Researcher: The target is a bacterial regulatory protein of the LuxR family, from Nocardiaceae.

Target sequence: MEFVQSTRMAPTCMAHVRGRRVNSRTPRLSAREIEVLLTWLRADSKQEVALELRVGVGTVNTHISRIRTKYINVGRPAPTKAALFARAIQDGHTTLDEW

Starting minibinder: MSVKELSRRAVEIVEAAEKLKKKSGKKHIPKWMIEGFVAYLLLLEEQARDGNSPTISEEFRKAVKKLEKLAKSD

Folding the sequences together gives this model.
Amino acid sequence: MEFVQSTRMAPTCMAHVRGRRVNSRTPRLSAREIEVLLTWLRADSKQEVALELRVGVGTVNTHISRIRTKYINVGRPAPTKAALFARAIQDGHTTLDEW
Amino acid sequence: MSVKELSRRAVEIVEAAEKLKKKSGKKHIPKWMIEGFVAYLLLLEEQARDGNSPTISEEFRKAVKKLEKLAKSD
């Protein structure tokens, strides 16, 4: 189901993003990783990101995977594009007004 | 974060989603993006609970409902 159960979208998505009792920590993303992240959030496909950044799709996948691993390592998992969007806003890499 | 601040942020999130829908001019907002707004709202609610504030504001519940309606309007 594209949306979570009828009561809320959040229960399944929230289980992935809430983590446990871990403190909010900002993962150490490189400037390139932030660029890939924000480009991905604006794109409809990873091929679009690859064309824009002039890299292969495999490189885009590697960067996104690395970003997700960094979020896991600080206890703030972001397994979906929606979760990455929330994390990017939470950490100040983009703002609500920019969308 | 206080319950008042959570309520203010929830209103801001809904307004951002509604502005995006207006700017799109009848194009659909991607479903993943609406899910992202909801995810961010729930992250803020988690912070409020951890801050010794167990009560969910009415504005928070309204915000979730409004975002869910935006996801269903296509």

Modeller: All structures and outcomes here are computed, reflecting how a prediction model sees the interface, with nothing measured in a lab.

Researcher: The first variant has I13K in the binder's first helix and E45K in its second. What happens?

Modeller: Predicted binding is greatly reduced, and the binder has no reliable placement. Its I13 grazes the target's L96, while E45 has no lasting contact. Lysine may be a poor neighbour for that greasy leucine, but the charge reversal at 45 could also matter. The starting sequence remains the working design.

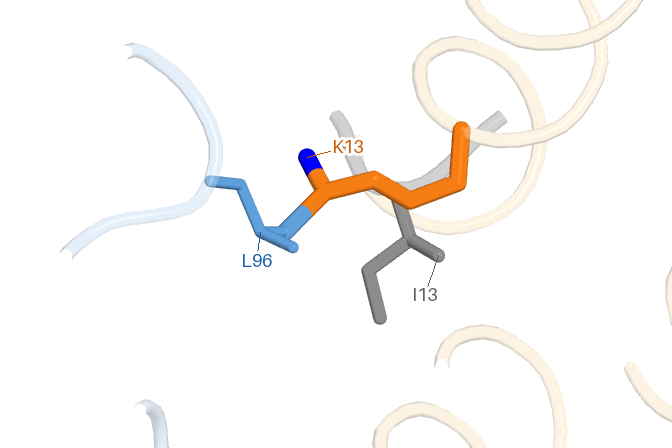
I13K beside the target's L96, with the old side chain gray, the new one orange and target residues blue. Only one of the repeated predictions is pictured each time, with dashes for its possible hydrogen bonds; the text follows the consensus of the predictions, so the two can differ.

Researcher: What about A16R, M33L and G51Q?

Modeller: Predicted binding is essentially unchanged, so none is kept. The pose shifts: the binder's R16 keeps alanine's contact with the target's L96 and reaches D97, and the binder's E12 also meets L96. L33 holds the target's F85 but lacks methionine's contact with W99, and position 51 stays off the interface. Gains and losses may cancel.

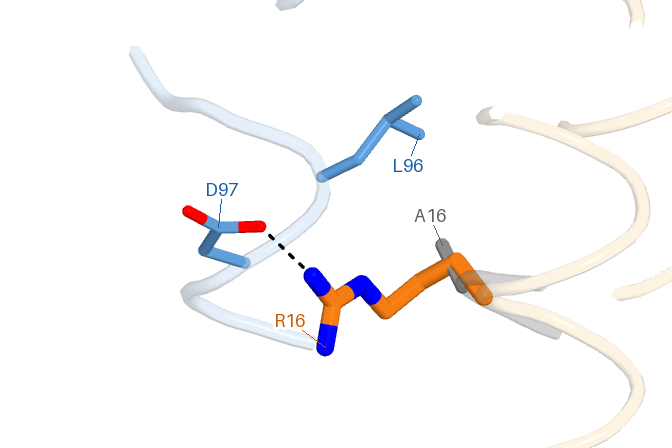
A16R with the target's L96 and D97.

Researcher: And G36Y, A39Y and Y40L, all in the second helix?

Modeller: Computed binding goes down sharply, leaving no dependable pose. The binder's G36 and A39 lie lightly against the target's A82 and A86, where tyrosines probably cannot fit. Y40 spans the target's A86, I89, Q90 and L96, a lot for leucine to cover. Any of the three could be responsible.

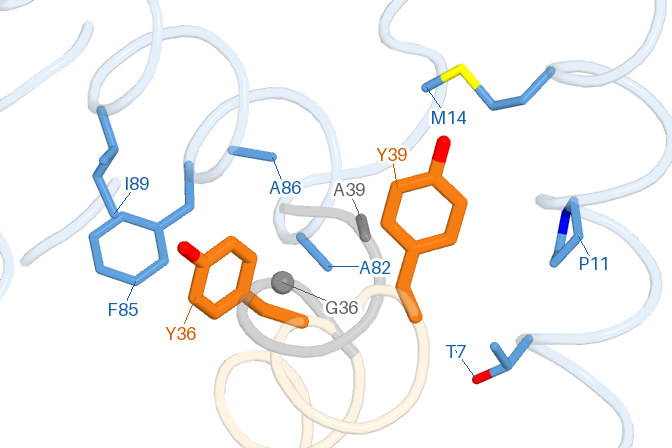
G36Y and A39Y near the target's A82, F85, A86 and I89.

Researcher: How do I34F and F37W fare?

Modeller: They are predicted to impair binding severely, and the placement becomes uncertain. The binder's F37 rests against the target's F85 and L96, and tryptophan may be too large for that space. I34 has no regular target contact, though a ring there could disturb the binder's own fold.

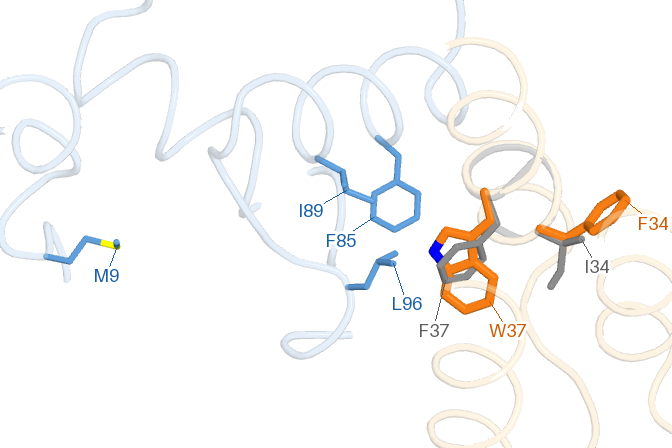
F37W and I34F with the target's M9, F85, I89 and L96.

Researcher: Next is S24Y, in the first helix, with M33L.

Modeller: Predicted binding is improved, and this becomes the working design. The contacts don't explain why. Neither serine nor tyrosine at 24 engages the target, and L33 keeps a hydrophobic contact with the target's F85. As the pose shifts, both L33 and the binder's L20 come away from the target's W99.

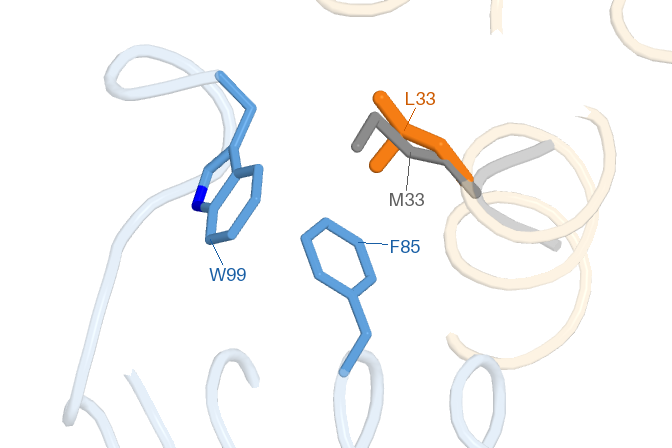
M33L with the target's F85 and W99.

Researcher: What do I13A, A16R and F60I do on that background?

Modeller: Computed binding goes up, and all three are carried forward. Where alanine only touched the target's L96, R16 lies against L96 and D97 and hydrogen-bonds to their backbone. Arginine suits such a site, with a greasy stem and a tip that donates hydrogen bonds. A13 only brushes L96, perhaps making room, and position 60, in the third helix, is off the interface. The binder's L20 regains the target's W99, and E12 meets L96, though close to the like-charged D97. Since A16R also appeared in a neutral variant, its surroundings may matter.

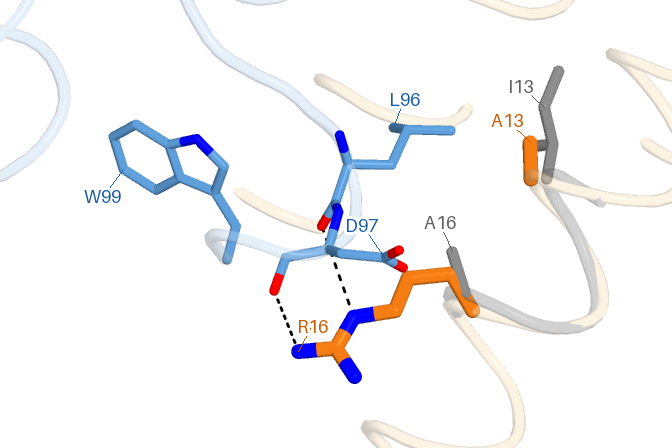
A16R and I13A with the target's L96, D97 and W99.

Researcher: What follows from E35F, L43I and Q47A in the second helix?

Modeller: The variant is far inferior by the score, with no trustworthy pose. The binder's L43 sits against the target's A86 and R87, and isoleucine, branching nearer the backbone, may fit poorly. But E35 and Q47 lightly touch the target's A82 and Q90, and those polar side chains are lost too.

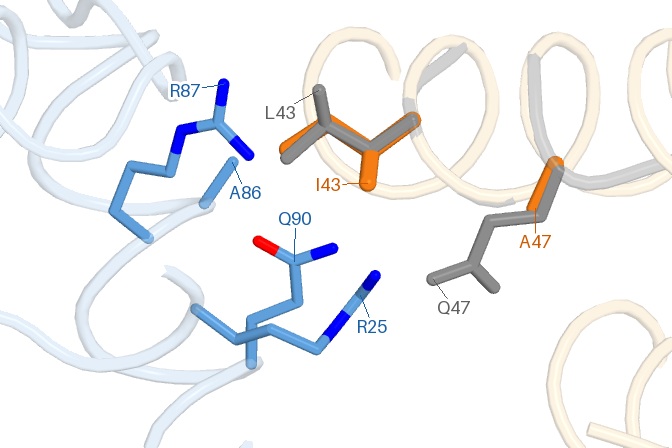
L43I and Q47A near the target's A86, R87 and Q90, with the variant overlaid on the earlier pose.

Researcher: And R16K, G36Q and F37R?

Modeller: Predicted binding drops steeply, and no convincing arrangement emerges. Lysine lacks arginine's forked tip for bonding to the backbone of the target's L96 and D97. Glutamine adds bulk where glycine skims the target's A82, F85 and A86, and R37 brings charge where a ring met F85 and L96. Each is a plausible cause.

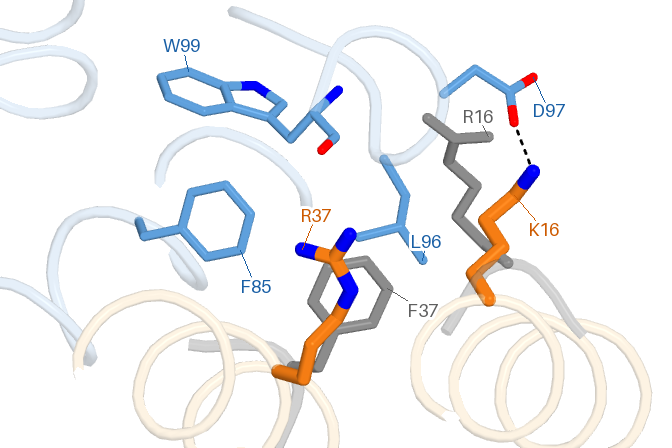
R16K and F37R with the target's F85, L96, D97 and W99.

Researcher: How about L20R, F37L and L43I?

Modeller: Computed binding goes down a long way. R20 trades leucine's hydrophobic contact with the target's W99 for a backbone hydrogen bond. L37 keeps the target's F85 but loses L96, and I43 leaves A86 and R87 for Q90. The binder's R16 gains a salt bridge to D97 and A13 settles against L96, but E12 and R16 no longer nestle against L96, and L33 loses the W99 contact it has in the working design. The new polar bonds apparently cannot repay the lost packing.

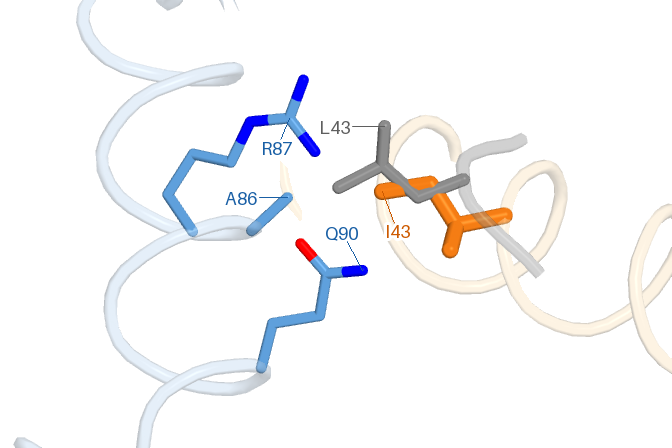
L43I with the target's A86, R87 and Q90.

Researcher: Now I29V in a loop, W32T in the second helix and I56V in the third.

Modeller: This trio is predicted to improve binding and joins the working design. The binder's W32 lay against the target's L41, K81, F85 and W99, whereas T32 makes no persistent contact, and neither do positions 29 and 56. Contacts don't account for the gain, but that large ring is evidently dispensable here.

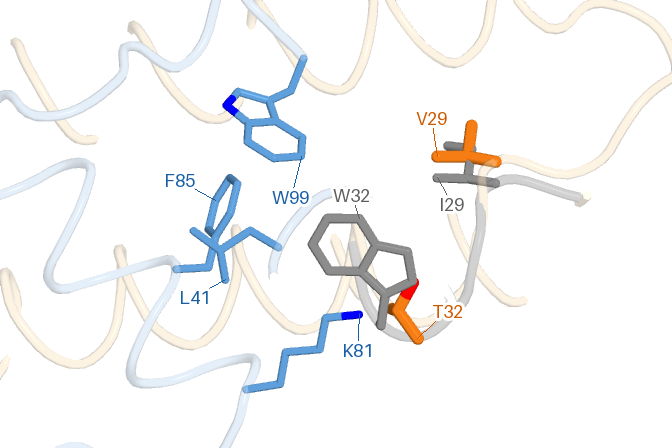
W32T and I29V with the target's L41, K81, F85 and W99.

Researcher: What do A39L and V64I give?

Modeller: Predicted binding is reduced, so both are dropped. Alanine at 39 sits against the target's A82, and leucine adds A83, but the pose moves and the binder's L43 loses the target's A86. The larger side chain may prop the helix away. Position 64, in the third helix, is off the interface.

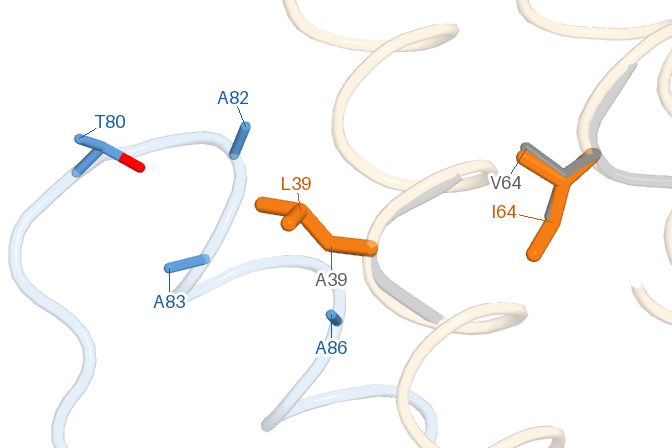
A39L near the target's A82, A83 and A86, with the old binder overlaid on the new pose.

Researcher: And V3P, L20I and K26S?

Modeller: Computed binding stays about level, and the working design stands. I20 meets the target's W99 as leucine does, suggesting that either hydrophobic shape serves. Position 3, at the start of the first helix, and position 26, in a loop, have no stable target contact before or after.

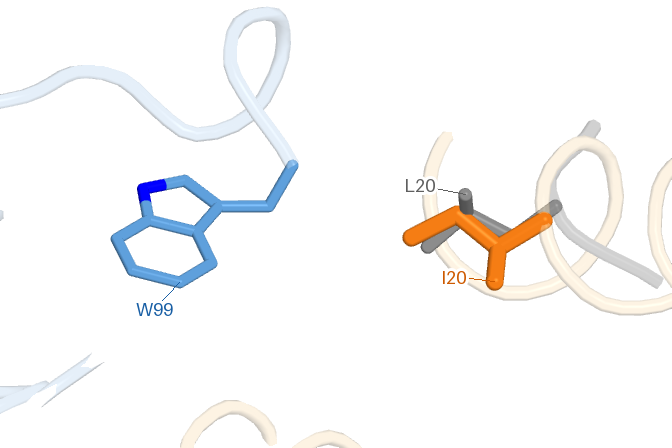
L20I beside the target's W99.

Researcher: What if E12L accompanies A39L?

Modeller: That variant is inferior by the score. L12 keeps the contact with the target's L96 and removes the like charge near D97, which should be favorable. Yet L39 again adds the target's A83, the pose shifts and the binder's L43 loses A86. New contacts from the binder's T32 to K81 and A82 don't compensate, and any benefit of E12L is hidden.

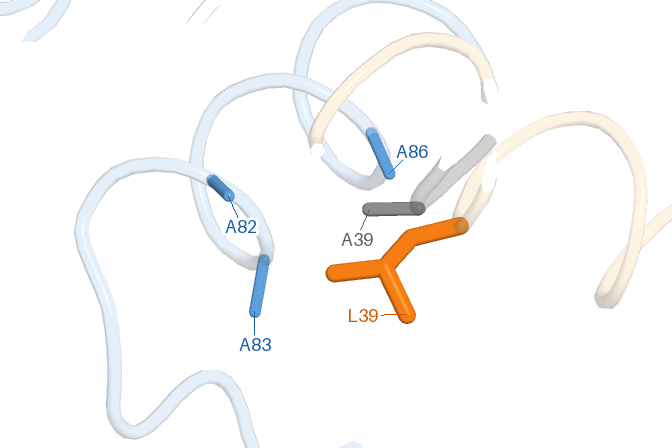
A39L with the target's A82, A83 and A86.

Researcher: And A39L with the loop mutation H28S?

Modeller: Predicted binding is heavily reduced. Once more L39 touches the target's A82 and A83, and the binder's L43 loses A86 in a shifted pose, even as T32 reaches K81 and A82 and R16 bonds to the backbone of W99. Position 28 doesn't engage the target, so the size of the fall is unexplained.

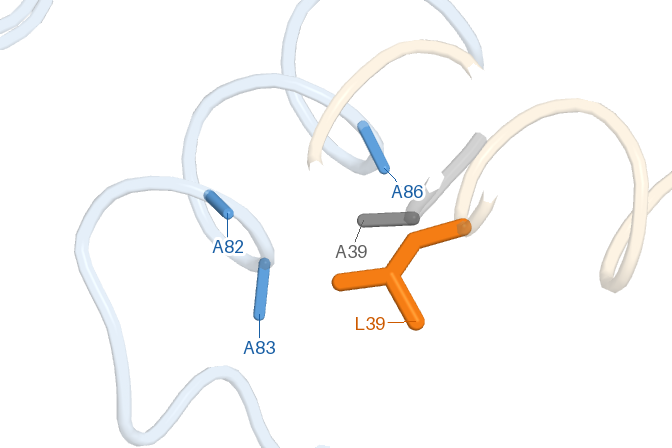
A39L beside the target's A82, A83 and A86.

Researcher: Suppose L20I is combined with H28S and A39L.

Modeller: Computed binding again falls far below that of the working design. I20 retains the target's W99, and S28 remains off the interface. With L39 against A82 and A83, the binder shifts: its T32 gains the target's K81, but L43 loses both A86 and R87, and R16 loses its hydrogen bond to L96.

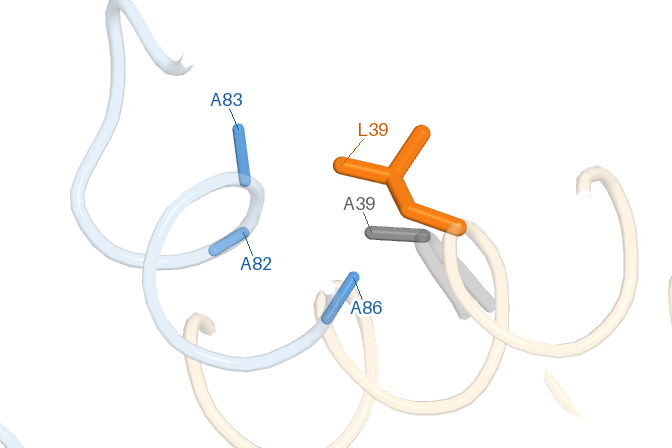
A39L near the target's A82, A83 and A86.

Researcher: What about L20I, K27P and Q47S?

Modeller: They are predicted to impair binding badly, with no settled pose. L20I was tolerated earlier beside the target's W99, so suspicion falls on the others. Proline may constrain the binder's loop at 27, which has no regular target contact, and serine may be too short to keep Q47's light touch on the target's Q90.

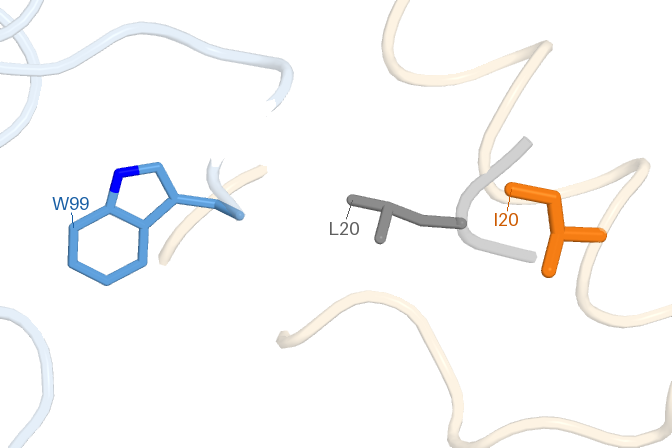
L20I by the target's W99, with the variant overlaid on the earlier pose.

Researcher: How do L33F, A39Y and Y40I turn out?

Modeller: Predicted binding is drastically reduced, and the model cannot place the binder with confidence. F33 puts a rigid ring where leucine meets the target's F85 and W99, and Y39 probably crowds A82. Isoleucine removes Y40's broad cover of A86, I89 and L96. This echoes the earlier variant that enlarged 39 and shrank 40, without separating the effects.

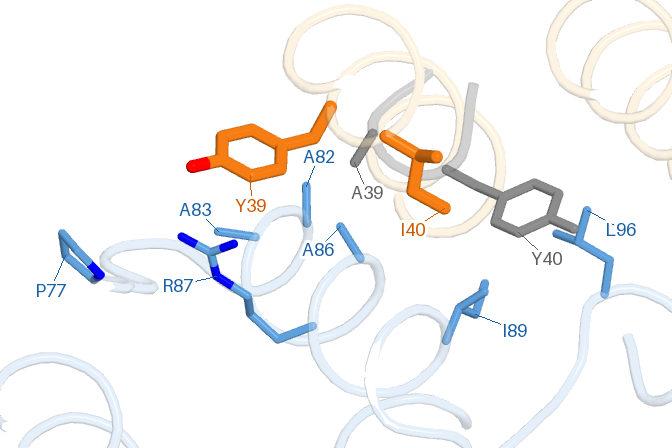
Y40I and A39Y near the target's A82, A83, A86, I89 and L96.

Researcher: And A39L, L43I and Q47S?

Modeller: The combination is much inferior by the score. L39 adds the target's A83, I43 again swaps A86 and R87 for Q90, and S47 lets go of Q90. The binder's R16 gains a backbone bond to W99 and E12 is no longer close to D97, but these seem not to offset the disturbed second helix.

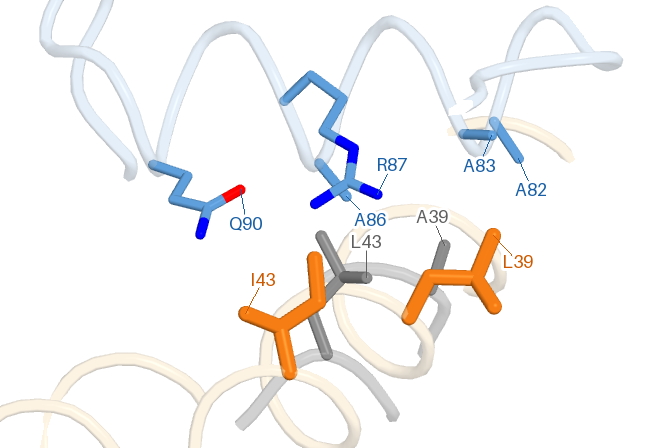
A39L and L43I with the target's A82, A83, A86, R87 and Q90.

Researcher: Which design comes out best overall?

Modeller: The working design with I13A, A16R, S24Y, I29V, W32T, M33L, I56V and F60I. Its predicted binding is far better than at the start, and its interface is modelled with confidence.

Final sequence: MSVKELSRRAVEAVERAEKLKKKYGKKHVPKTLIEGFVAYLLLLEEQARDGNSPTVSEEIRKAVKKLEKLAKSD

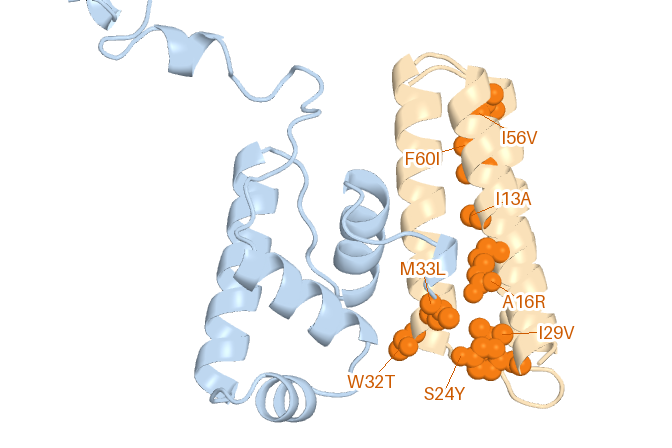
The final complex, with the target pale blue, the binder pale orange and side chains that differ from the start as orange spheres.

Researcher: So what does this target want from a binder?

Modeller: The predictions favor hydrophobic cover from the binder's second helix: leucine at 33 against the target's F85 and W99, phenylalanine at 37 against F85 and L96, tyrosine at 40 across A86, I89 and L96, and leucine at 43 against A86 and R87. On the first helix they favor arginine at 16, bonding to the backbone of the target's L96 and D97, and leucine or isoleucine at 20 against W99. The binder's E12 also touches L96, its charge is tolerated, and 32 needs no large ring.

Positions 36 and 39, facing the target's helix around A82, seem to need very small side chains. Every variant that enlarges either one, replaces F37 or Y40, or puts isoleucine at 43 has lower predicted binding. These mutations always come with others, so the causes are inferred, but the predictions favor avoiding them, and keeping the close hydrophobic fit even when extra contacts or polar bonds are on offer.